User: What chemical problem does this site pose for a binder? The target is a translation elongation factor-like protein from an Omnitrophica bacterium, and the binder is an 81-residue helical miniprotein.

Target: MIFGLFRKRRTTEELGESIGEITHFFPHVKAAVIKIKKGDVAVGDTLYIKGHTTDFEQKVKSMQANHAPIEKASKGQEIGMKVKSKVRHGDKVYKI

Starting binder: SKEEIKREIKYLLVELSFLLQDLKEKEGEEAKRFVEISEEKIRKYKRVIDEHGASRGDVVAFRRLRKRILREIREVKRRLQ

Advisor: The binder must cover a partly greasy strand surface while accommodating the polar and charged groups around it. The target offers F26, V29, A31, V33 and M81 among histidines, Q64, E78 and K82. The binder's first helix lies across this face with Y11, V14 and F18, while its D22 pairs with target K82. All structures and outcomes here are computed, and none has been checked by experiment. Each variant is compared with the parent, the best design so far.

User: Is binding diminished in the E15N+S17M+F18I variant?

Advisor: Yes, predicted binding is greatly diminished. In the parent's first helix, E15 rests on target F26, S17 grazes Q64 and H67, and F18 spans V29, A31, Q64, G80, M81 and K82. The variant has no reliable pose. Losing that broad ring is a plausible cause, but the edits cannot be separated.

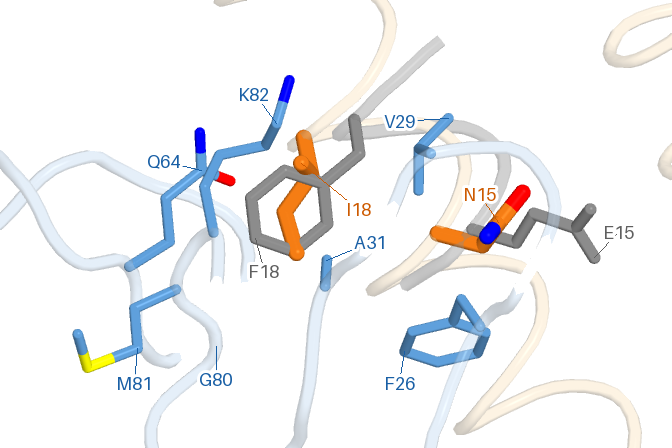
F18I and E15N, old side chains gray and new ones orange, with target residues including F26, V29 and M81 in blue. Throughout, dashed lines are the polar contacts of just the one model drawn; some don't hold up in repeat predictions, and the text doesn't count them.

User: Tell me whether E15Q+F18L affects binding.

Advisor: It seems to: modelled binding weakens. Q15 keeps target F26 and adds V29, but L18 reaches only Q64, G80 and M81. Leucine probably covers this patch less fully than a flat ring, though Q15 may also contribute.

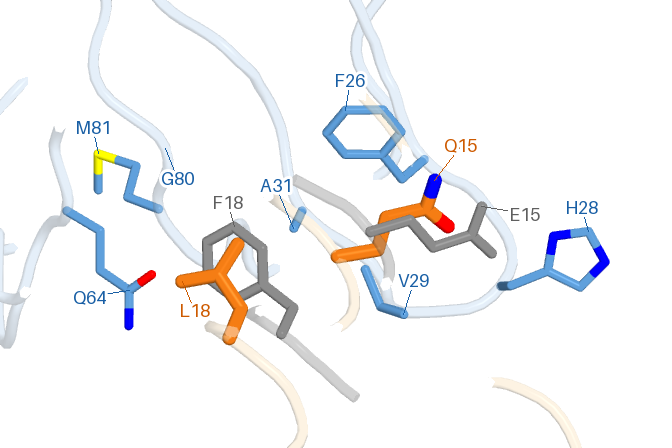
F18L and E15Q with target F26, V29, Q64 and M81.

User: Is K10R+D22E+V48I a poorer binder than the parent?

Advisor: No, it is predicted to be far better and becomes the parent. In the first helix, K10 only brushed target H67, whereas R10 forms a salt bridge with E78, plausibly helped by arginine's reach. E22 gives up the bridge to target K82, and position 48, in the second helix, makes no steady contact either way. Binder Y11 and L13 gain hydrogen bonds to target T23 and H67. The credit belongs to the set.

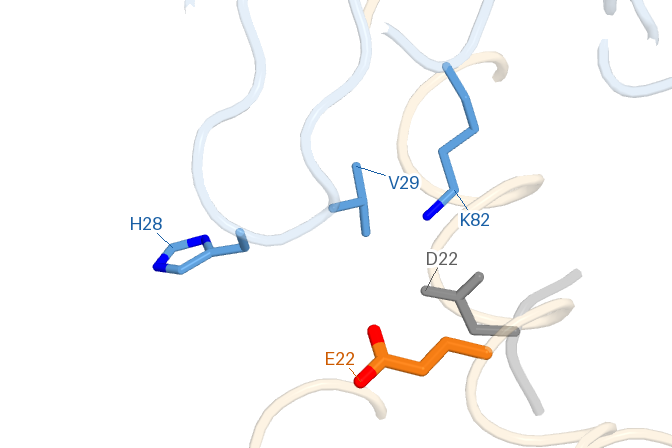
D22E with target H28, V29 and K82.

User: Would the binder bind better or worse after L70E?

Advisor: Much worse, by prediction. L70, in the third helix, lies against target H28; glutamate loses that contact, and binder R10 loses target E78. A charge may be unwelcome where leucine supplied nonpolar packing.

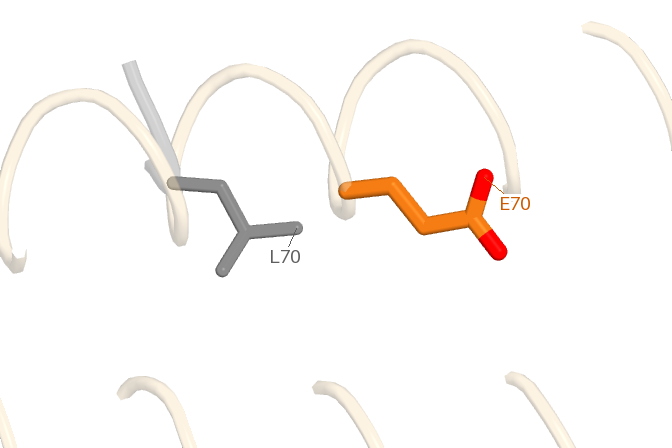
L70E, with the old binder laid onto the new pose and no target residue close enough to draw.

User: Would R10K+I42L bind less well than the parent?

Advisor: Yes, far less well in the model. K10 loses the bridge to target E78, L42 in the second helix leaves target H67, and binder Y11 loses its bond to T23. Lysine keeps the charge but may lack the geometry, although either edit could be responsible.

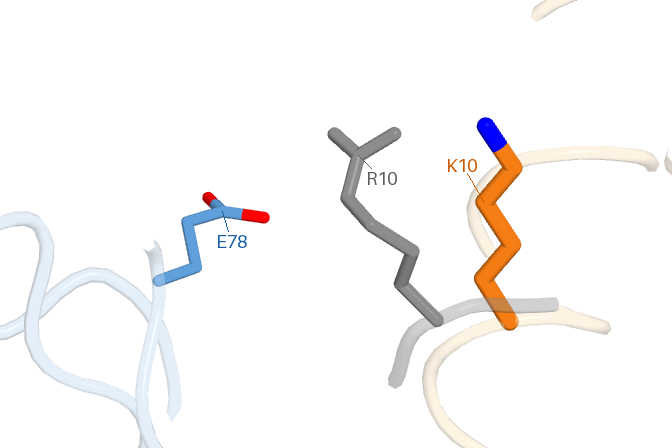
R10K with target E78.

User: If we introduced K2E+K32E, should we expect improvement?

Advisor: No, expect a steep decline. These positions, in the first and second helices, have no steady target contact before or after. Binder R10 and Y11 lose their links to target E78 and T23, but the contacts don't reveal why.

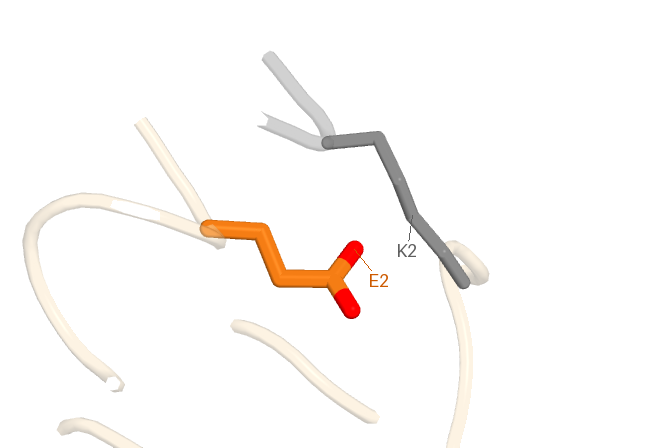
K2E, with the old binder overlaid on the new pose and no target residue nearby.

User: Is binding diminished in the V14T variant?

Advisor: Yes, sharply, as modelled. V14 sits against target F26 and G80. Threonine keeps F26 and hydrogen-bonds to H67, but G80 is lost, as is binder R10's bridge. With size nearly unchanged, a hydroxyl replacing a methyl probably suits this greasy spot poorly.

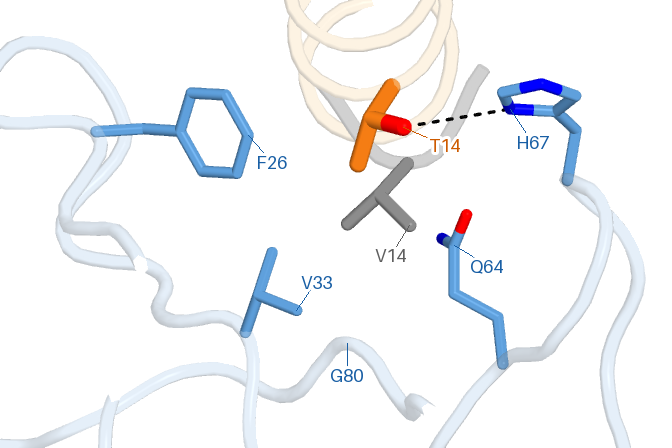
V14T with target F26, H67 and G80.

User: Tell me whether K44E affects binding.

Advisor: It seems to: predicted binding weakens. Neither residue at this second-helix position holds the target, yet binder Y11 loses its bond to T23 and V14 leaves G80. Any effect of the charge reversal looks indirect.

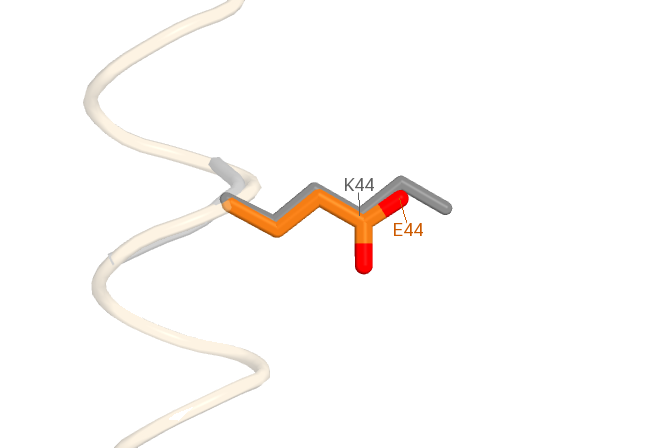
K44E, with the old binder overlaid on the new pose and no target residue nearby.

User: Is I42L alone a poorer binder than the parent?

Advisor: No, it is predicted to be better and is carried forward. Leucine drops isoleucine's contact with target H67, and the pose shifts. Binder L13 and S17 lose hydrogen bonds to H67, while E22 gains target V29 and K82, and I37 meets H28. This suggests that R10K was the costly half of the earlier pair.

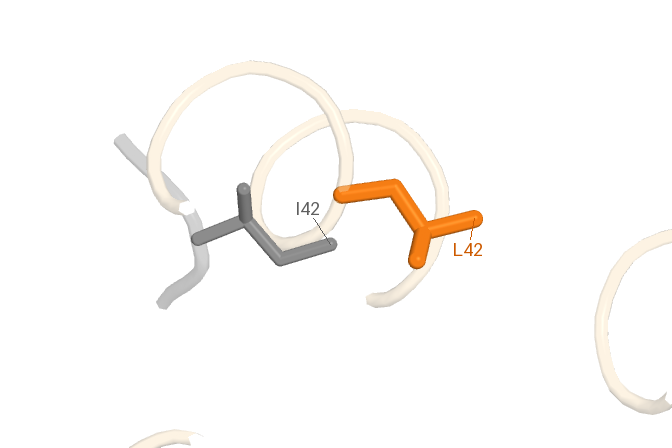
I42L, with the old binder overlaid on the new pose and no target residue nearby.

User: On this parent, would binding be better or worse after V14T?

Advisor: Much worse, the prediction indicates. Threonine touches target F26 as valine does, but binder Y11 loses T23, and E22 loses V29 and K82. Both backgrounds thus point to a nonpolar preference here.

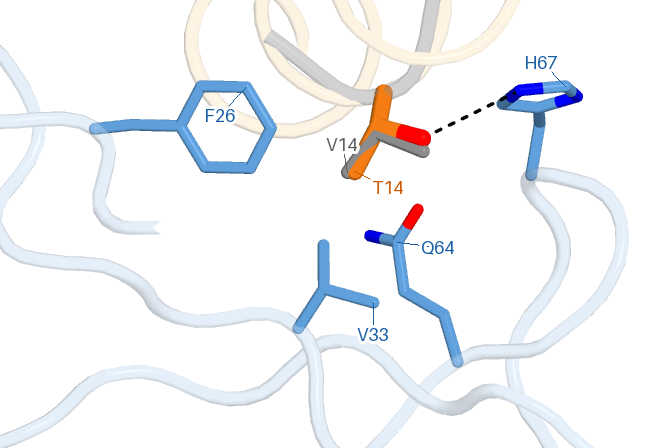
V14T with target F26, V33, Q64 and H67.

User: Would E22M+I37V+L65F bind less well than the parent?

Advisor: Yes, it is expected to bind much less well. M22 retains target V29 but cannot form a salt bridge with K82. The shorter V37, in the second helix, loses H28, and F65, in the third, lacks leucine's faint touch on H67. Any of these could matter.

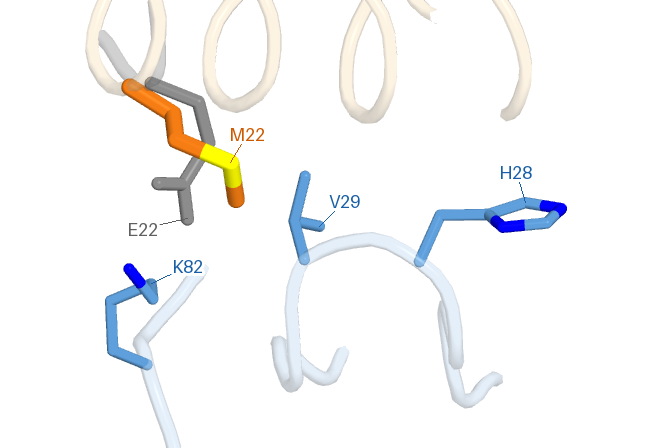
E22M with target H28, V29 and K82.

User: If we introduced Y45L, should we expect improvement?

Advisor: No, expect a large decline. This second-helix position has no steady target contact with either residue, yet binder Y11 loses T23 and E22 loses V29 and K82. Removing the ring may alter how the helices sit together.

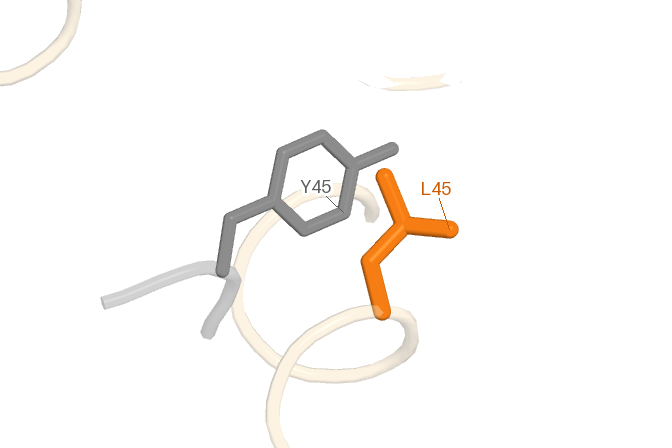
Y45L, with the old binder overlaid on the new pose and no target residue nearby.

User: Is binding diminished in the Y45L+D58S variant?

Advisor: No, predicted binding is enhanced, and this becomes the parent. Neither position 45 nor position 58, in the third helix, engages the target before or after, so contacts offer no explanation. D58S more than offsets the cost of Y45L, though its effect alone is unknown.

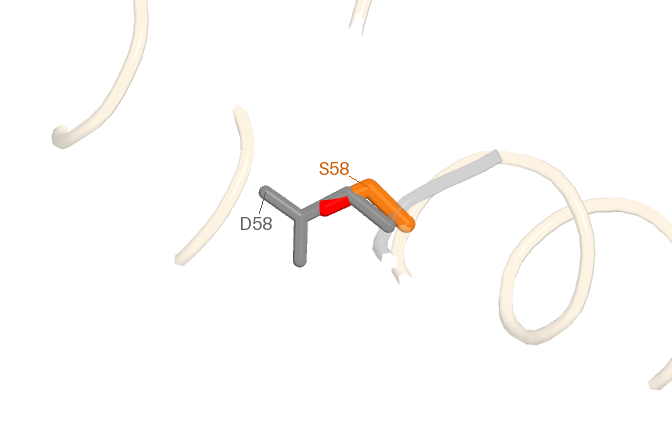
D58S, with no target residue close enough to draw.

User: Tell me whether L13F affects binding.

Advisor: It seems to: computed binding weakens greatly. Both side chains, on the first helix, lean on target H67. However, binder E22 loses K82, and at target H28, binder R66 and L70 replace I37. The bulkier ring may nudge the binder out of position.

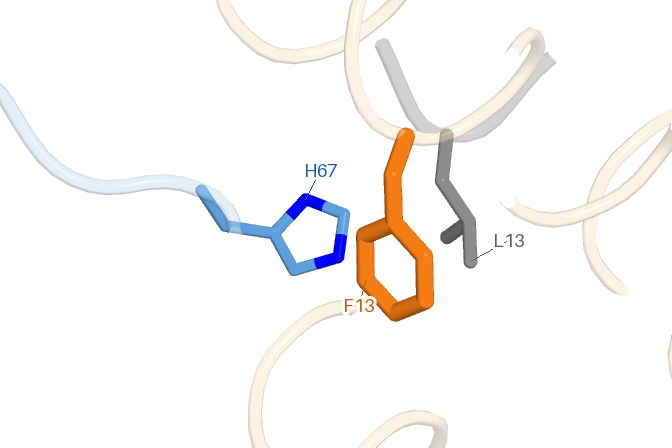
L13F with target H67.

User: Is F18L alone a poorer binder than the parent?

Advisor: Yes, a poorer one in the model. Leucine keeps target V29, A31 and Q64 and adds F26, but relinquishes G80, M81 and K82. Binder K26 also comes near target K82, pairing like charges. This isolated edit supports the inference that the patch favors phenylalanine's breadth.

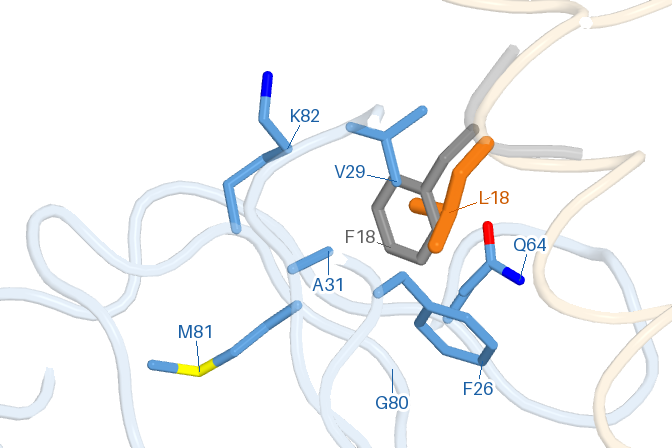
F18L with target V29, A31, Q64, G80, M81 and K82.

User: Would the binder bind better or worse after F34M?

Advisor: Neither; predicted binding is similar, and the parent stays. F34, in the second helix, only skims target H28 and V29, and methionine skims H28. So marginal a contact apparently accepts either hydrophobic residue.

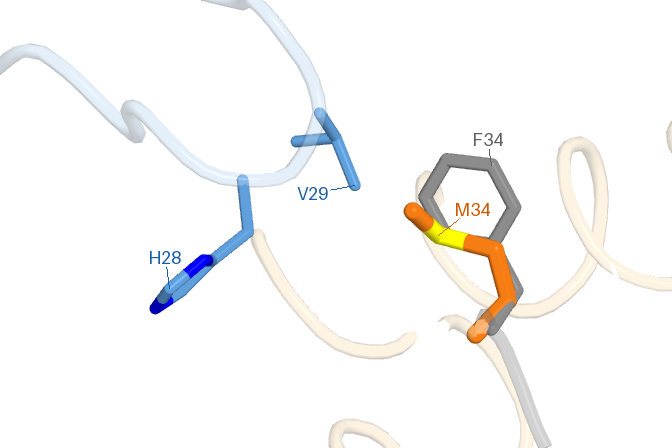
F34M with target H28 and V29.

User: Would A61Q bind less well than the parent?

Advisor: Yes, far less well, by prediction. A61, in the third helix, grazes target H67, while glutamine makes no lasting contact. Binder E22 loses K82 and I37 loses H28, perhaps because a longer polar side chain disturbs the helix packing.

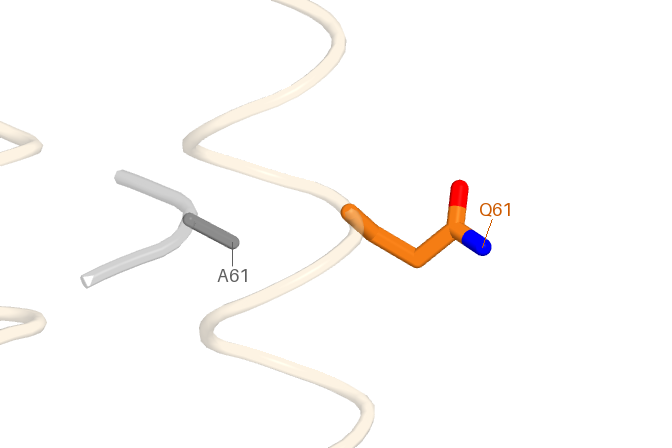
A61Q, with the old binder overlaid on the new pose and no target residue nearby.

User: If we introduced E22D, should we expect improvement?

Advisor: No, expect no meaningful change, so E22 stays. Both acids form a salt bridge with target K82, suggesting that either length serves in this pose.

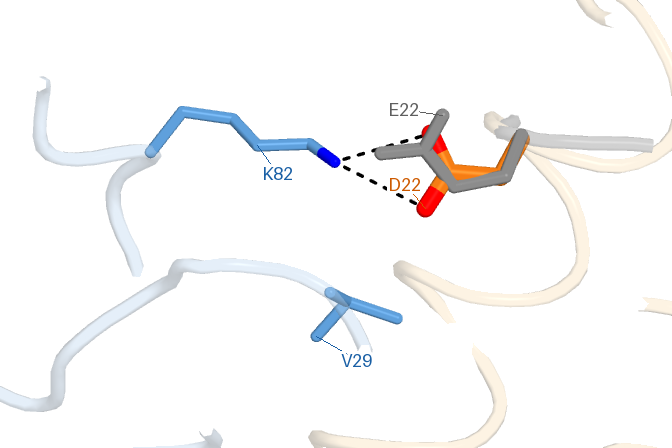
E22D with target V29 and K82.

User: Is binding diminished in the I48V variant?

Advisor: Yes, modelled binding falls a long way. Neither residue has a steady target contact, but binder E22 loses K82 and I37 loses H28. Isoleucine's extra carbon may support the bundle, so V48I may have contributed to the earlier gain.

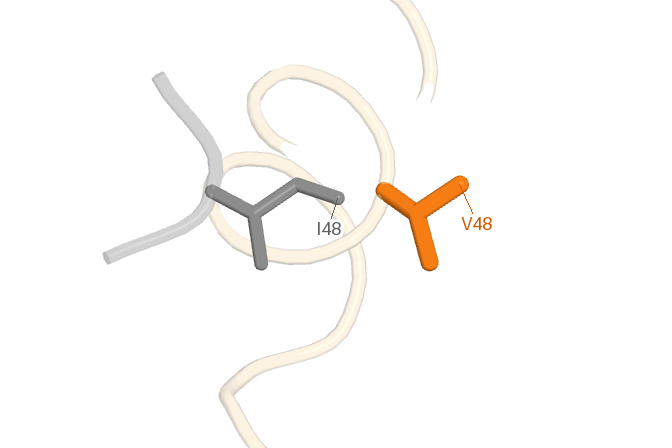
I48V, with the old binder overlaid on the new pose and no target residue nearby.

User: Which design is best overall?

Advisor: The one carrying K10R+D22E+I42L+Y45L+V48I+D58S. It is predicted to bind far better than the starting design, with a confidently modelled interface.

Final binder: SKEEIKREIRYLLVELSFLLQELKEKEGEEAKRFVEISEEKLRKLKRIIDEHGASRGSVVAFRRLRKRILREIREVKRRLQ

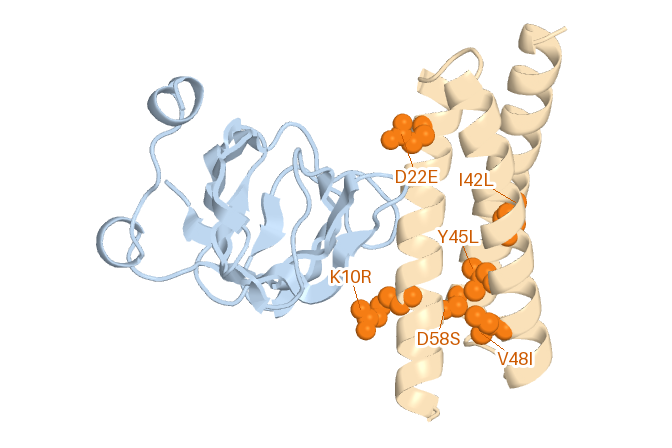
The final complex, with the target pale blue, the binder pale orange and side chains that differ from the start as orange spheres.

User: What does this target want from a binder?

Advisor: The predictions favor a first helix with a hydrophobic center. Binder F18 supplies a broad ring over target V29, A31, Q64 and G80 through K82. Y11 covers H24, F26 and V33, and a small nonpolar V14 meets F26. Charges flank this center: arginine at binder position 10 for target E78, and either acid at 22 for K82.

Around it, binder L13 rests on target H67, E15 on F26, L19 on V29 and I37 on H28, while S17 hydrogen-bonds to Q64. Behind the interface, the predictions favor L42, I48 and A61, with L45 only alongside S58.

They disfavor leucine at binder position 18, threonine at 14, phenylalanine at 13, glutamate at 70 and the lysine-to-glutamate swaps tried. Even residues that never hold the target can change predicted binding greatly, so the supporting helices need as much care as the contact face.